Q: The target is a dinitrogenase iron-molybdenum cofactor biosynthesis domain-containing protein.

Target sequence: MIKVAFCSEDMQHVDAHFALSSNIVIYEFLPASFHRVKTKSFKSQTGQETETINERRLAERIEAIQDCDILYCSQIGSPAAARLINHNIFPMQTKENLLIEEAACRLQRMFHKNPPHWLENKFQRGGA

Starting minibinder: SKEYEKYYSKKEINELYEAIKVLLADSEDDKEEILEIVEFVLKGGNKKIVKKLIEFGQSIKDAL

Modelled complex:
């Protein structure tokens, strides 16, 4: 199965910056379905913006999604994107204010149509 | 310096740039941010990650 993490403030839209998101909603994708399997919530550190605090926020979020294949957010900075990629987590951004369910639906269609080779095995050929 | 040019063709570097652009570009002044990510990924020296990212970017581009 494929796991996708969605950054969200309201847990309905892909509307949050990865490093600042209050919630990350994790979906599991199977050949015929996808389901929300977990929500991870993070403490808000309003008014604090030191390099050390920002690094802790980032590390915490990366650790929380270590088993995910894709991260989908409204915004991600270059250092964070590079760190995710180096952990085999591939980031995507959208400015459409998509519903998480719509974003998931679009990803499901891509997984069926022309998935990258490294995701194909996770999408289960035998589960057809 | 650009030591990664010893290990990656110009074609591969361009394909990586396009993949990151497809996944992460949002409109504005993204070119420098994209190049920064490209450099970080290539400096990591992990050819498997580079190949995976190029394939993923192509899959997303084809779905657009």

A: The structures and binding effects that follow are computed predictions, presumably sensible estimates but not measurements.

Q: What does the first step, F56->W in the binder's fourth helix, do?

A: It gives a poorer predicted binder. F56 sits among the target's hydrophobic I70, F90, M92 and W118. Tryptophan reaches further, including to target M110 and F111, but binder E36 and S59 lose contacts, so the larger ring may disturb the fit.

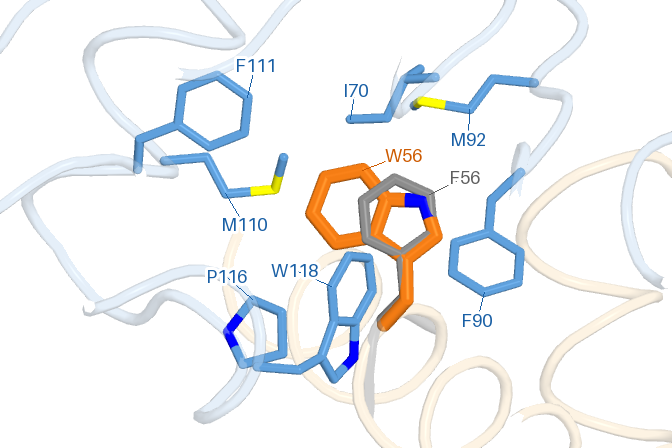
F56->W near target F90, M92 and W118, with the old side chain gray, the new one orange and target residues blue. Dashes in these pictures mark polar contacts in a single prediction; some don't hold up in repeat predictions, and the text doesn't count them.

Q: What about E33->M, in the third helix?

A: Predicted binding is about the same. A backbone hydrogen bond to target S78 goes, and methionine only grazes I76 and S78, suggesting that the bond is dispensable.

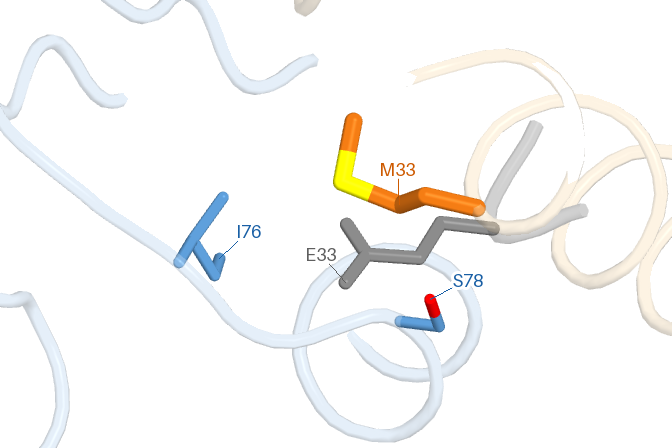
E33->M beside target I76 and S78.

Q: And I37->M, one turn along?

A: The modelled interaction holds steady. Methionine, also hydrophobic and flexible enough to adapt, takes over isoleucine's contacts with target S78 and A81, though binder E33 loses its hydrogen bond.

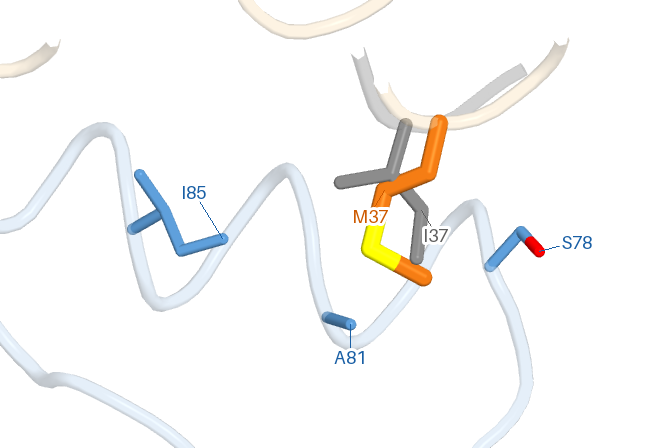
I37->M beside target S78, A81 and I85.

Q: How does I49->L fare in the fourth helix?

A: Expected affinity hardly moves. Leucine stays against target I85 and trades N86 for F90, apparently an even exchange between similar nonpolar side chains.

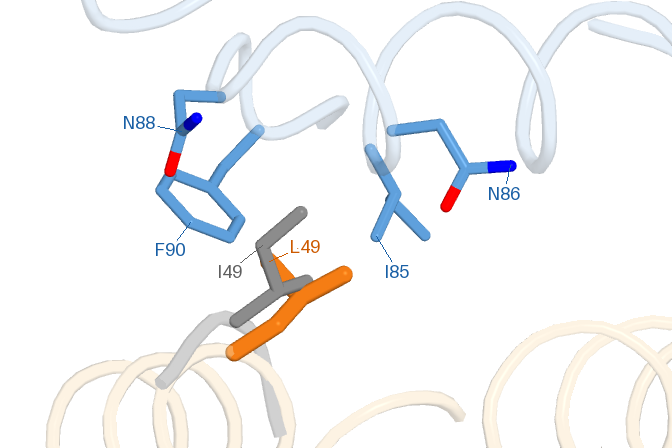
I49->L near target I85, N86 and F90.

Q: What happens with L24->P, in the second helix?

A: It is predicted to bind far worse. Leucine lies against target P91, M92 and Q93, with a backbone hydrogen bond to Q93. Proline loses that bond and P91, and the binder's third helix also sheds contacts. Proline's constrained ring and missing amide hydrogen are plausible causes.

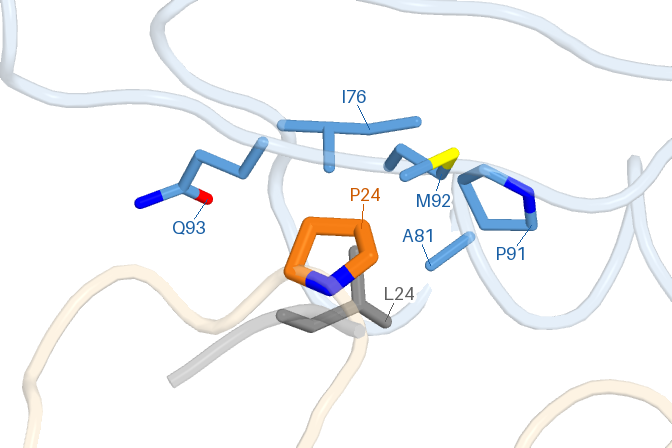
L24->P near target P91, M92 and Q93.

Q: And I49->V?

A: The predicted effect is neutral. The shorter valine gives up target N86 but keeps I85, the neighbor it shares with isoleucine and leucine.

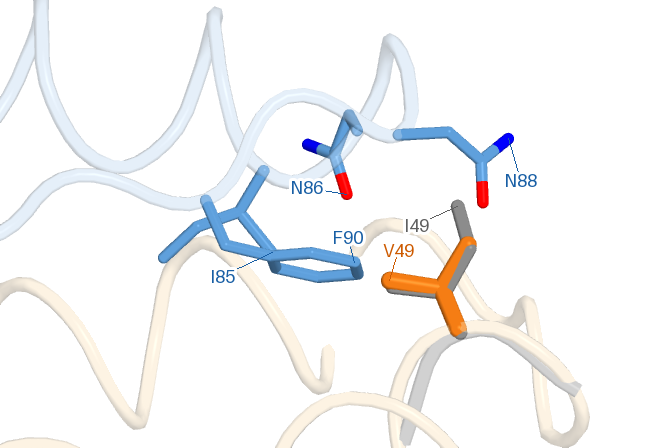
I49->V near target I85 and N86.

Q: What does K52->V do in the fourth helix?

A: It is expected to reduce affinity. Valine preserves the contacts with target F90 and W118 but loses lysine's hydrogen bond to N88, while binder E55 loses its bond to the target's H117 backbone. A long side chain with a polar tip seems useful here.

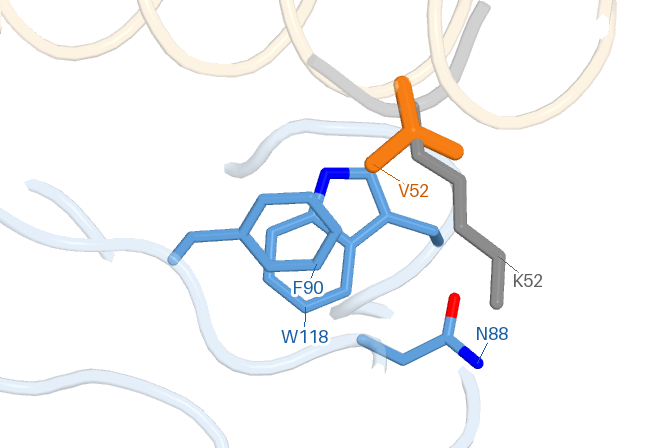
K52->V beside target N88, F90 and W118.

Q: How about the loop edit E28->D?

A: Modelled binding is essentially unchanged. Neither acidic side chain has a lasting target contact, and the contacts that binder E33 and I37 lose appear to cost little.

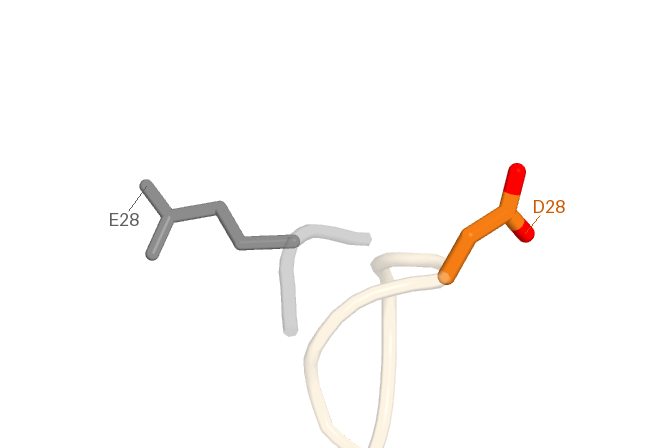
E28->D, with the old binder overlaid on the new pose and no target residue near enough to draw.

Q: And L53->T, in the fourth helix?

A: This is a better predicted binder and replaces the starting design as the parent. Leucine touches target I85 and F90, whereas the smaller, polar threonine touches only F90. Binder I37 gains target A82, while binder L24 and D26 ease away from target M92 and K95. The helices may settle differently, but the contacts don't clearly explain the gain.

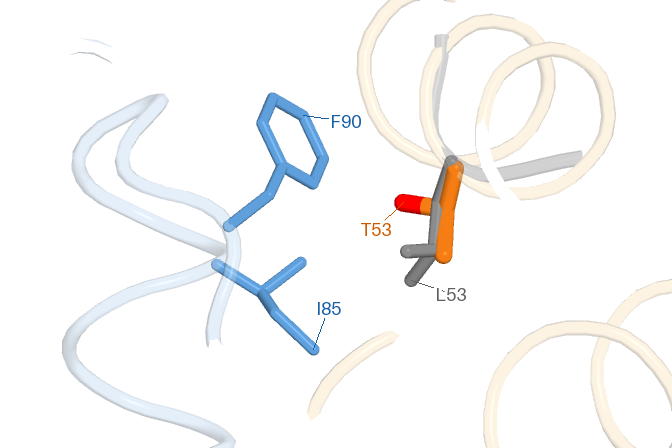
L53->T beside target I85 and F90.

Q: What does A63->F do near the binder's C-terminus?

A: Predicted affinity stays level with the parent's. Alanine meets target M110, and the ring adds R109 and K113. Losses elsewhere, including binder D62's hydrogen bond to target N114, may offset that.

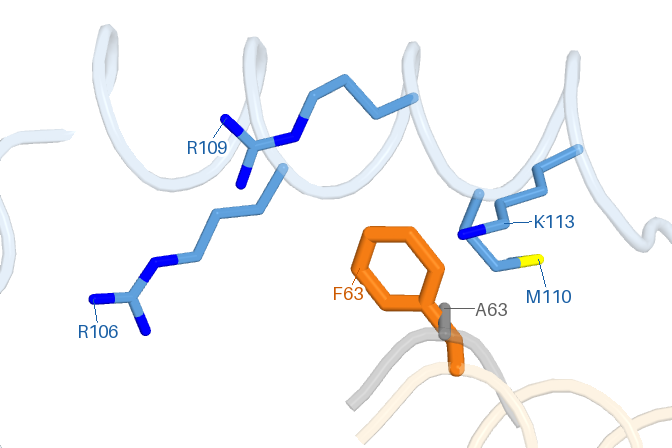
A63->F near target R109, M110 and K113.

Q: And L23->F, in the second helix?

A: It is predicted to bind about equally well. The backbone-to-backbone hydrogen bond with target Q93 persists. The ring adds target I85 and P91, but binder K52 and F56 give up some packing.

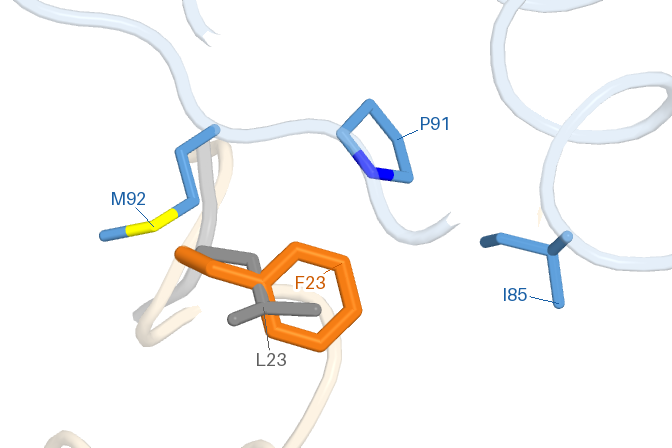
L23->F near target I85, P91 and M92.

Q: What about A63->L?

A: The modelled interaction is about as strong as before. Leucine keeps target M110 and reaches R106 and R109, so extra hydrophobic bulk beside these charged residues seems to bring little.

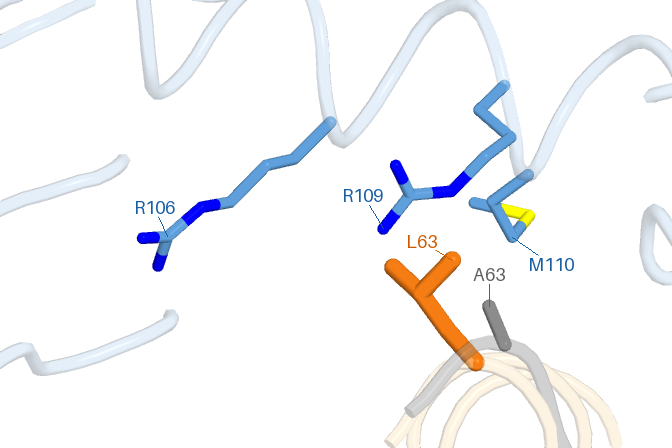
A63->L near target R106, R109 and M110.

Q: How does A25->G fare, in the loop after the second helix?

A: There is little predicted effect. Alanine only brushes target Q93 and K95, and glycine makes no stable contact, so the methyl group appears expendable.

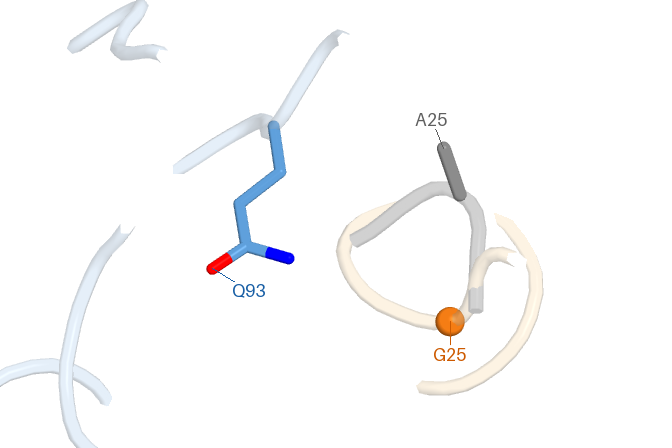
A25->G near target Q93.

Q: And A25->N?

A: Expected affinity is much the same. Asparagine skims target Q93, T94 and K95, engaging them about as loosely as alanine does this loop, and its amide finds no steady hydrogen bond there.

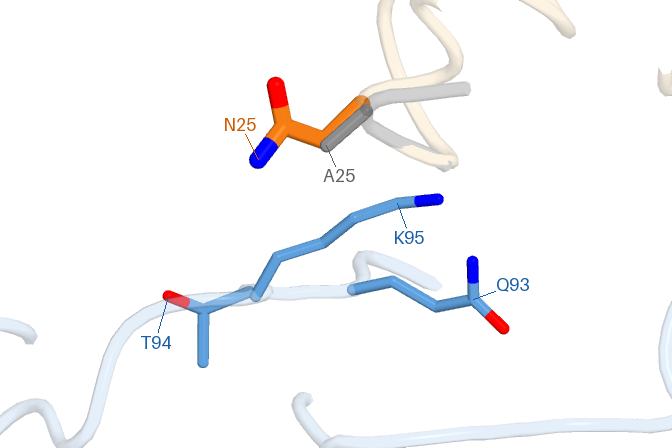
A25->N near target Q93, T94 and K95.

Q: What does the neighboring edit D26->K do?

A: The modelled interaction gets stronger, and this becomes the parent, retaining T53. Aspartate lies loosely by target Q93 and K95, while lysine just grazes Q93. Binder A25 gains a backbone hydrogen bond to target K95 and binder L24 regains target M92, although binder E33 loses its bond. The benefit may come from a repositioned loop, since lysine forms no salt bridge with the target.

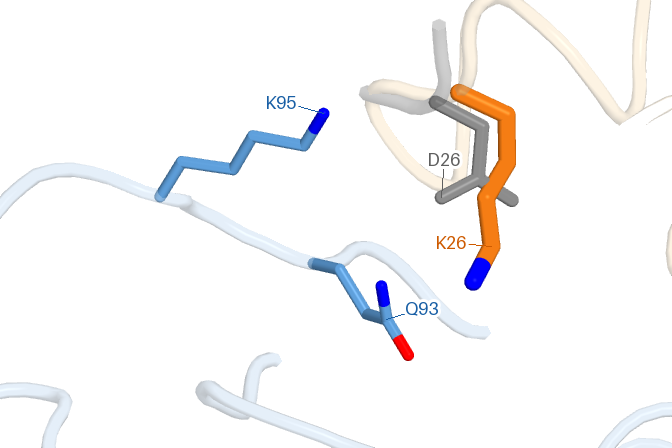
D26->K near target Q93 and K95.

Q: What does A25->D do on that parent?

A: Predicted binding barely shifts. The backbone hydrogen bond to target K95 gives way to simple contact with it, and the opposite charges bring no evident advantage.

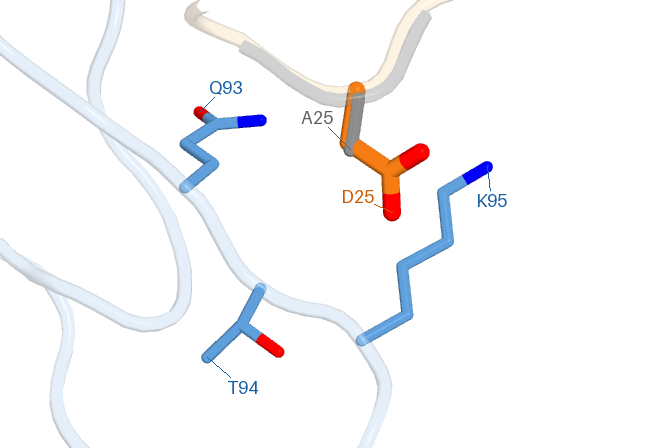
A25->D near target Q93, T94 and K95.

Q: And I49->V in this background?

A: The predicted effect is again neutral. Valine holds target I85 and lets go of N86 and N88, while binder T53 picks up contact with target F90.

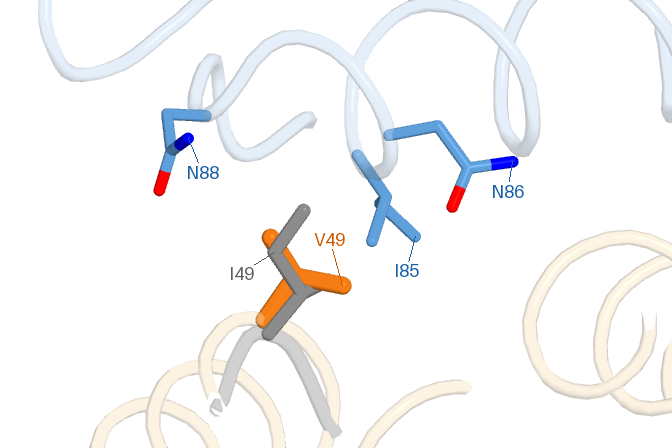
I49->V near target I85, N86 and N88.

Q: How about L23->N?

A: It is a comparable predicted binder, although binder F56 and I60 lose some packing. The hydrogen bond with target Q93 uses only backbone atoms, which probably explains why leucine, phenylalanine and asparagine all serve.

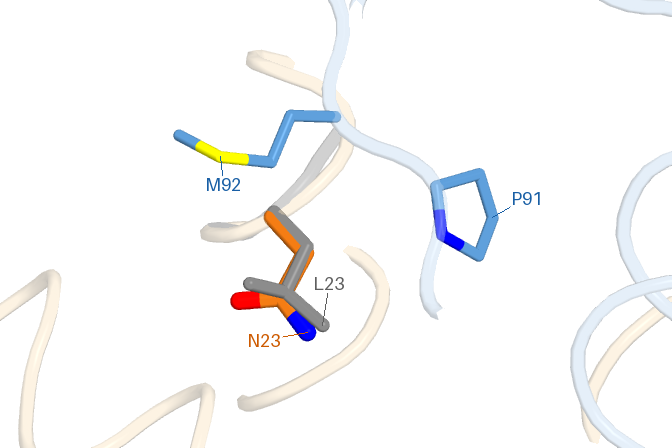
L23->N near target P91 and M92.

Q: And I37->W?

A: The modelled interaction gets much weaker. Isoleucine fits against the small target residues S78, A81 and A82. Tryptophan leaves A82 and reaches I76 and P91, while binder L24 loses target P91 and M92, and binder A25 its hydrogen bond. A new salt bridge from binder D30 to target K95 doesn't compensate. Since methionine is tolerated earlier, the bulky, rigid ring probably crowds out L24.

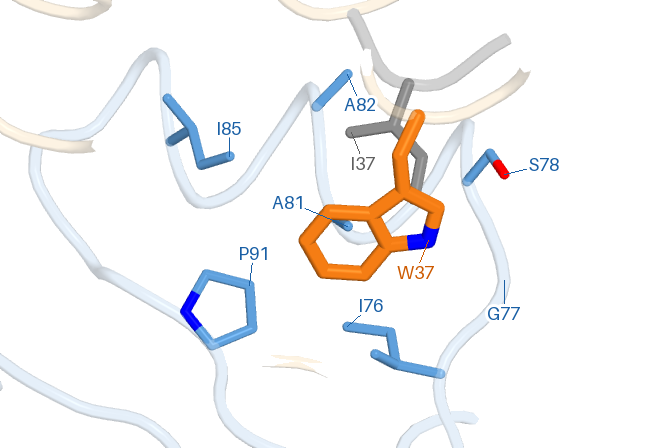
I37->W near target I76, S78, A81, A82 and P91.

Q: Which design is best overall?

A: The one carrying D26->K/L53->T, which is predicted to bind far better than the start and has a confidently modelled interface.

Its sequence: SKEYEKYYSKKEINELYEAIKVLLAKSEDDKEEILEIVEFVLKGGNKKIVKKTIEFGQSIKDAL

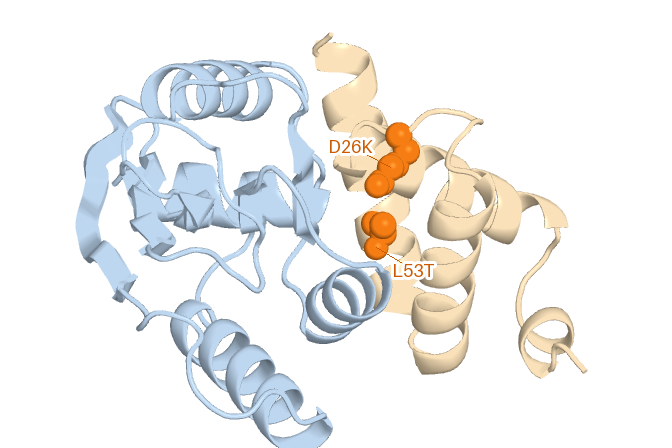
The final complex, with the target pale blue, the binder pale orange and the side chains from D26->K/L53->T as orange spheres.

Q: What does this target want from a binder?

A: The predictions favor hydrophobic side chains of fitting size: phenylalanine at binder position 56 against target I70, F90, M92 and W118, leucine at 24 against target P91 and M92, and isoleucine or methionine at 37 against target S78 and A81. Around these, they favor backbone hydrogen bonds from binder positions 23 and 24 to target Q93, lysine at 52 reaching target N88, the small threonine at 53, and lysine over aspartate at 26.

Binder position 49 accepts isoleucine, leucine or valine, while 23, 25 and 63 tolerate varied side chains without predicted gain. The things to avoid are proline at 24, valine at 52 and tryptophan at 37 or 56, where touching more of the target comes at the expense of contacts elsewhere.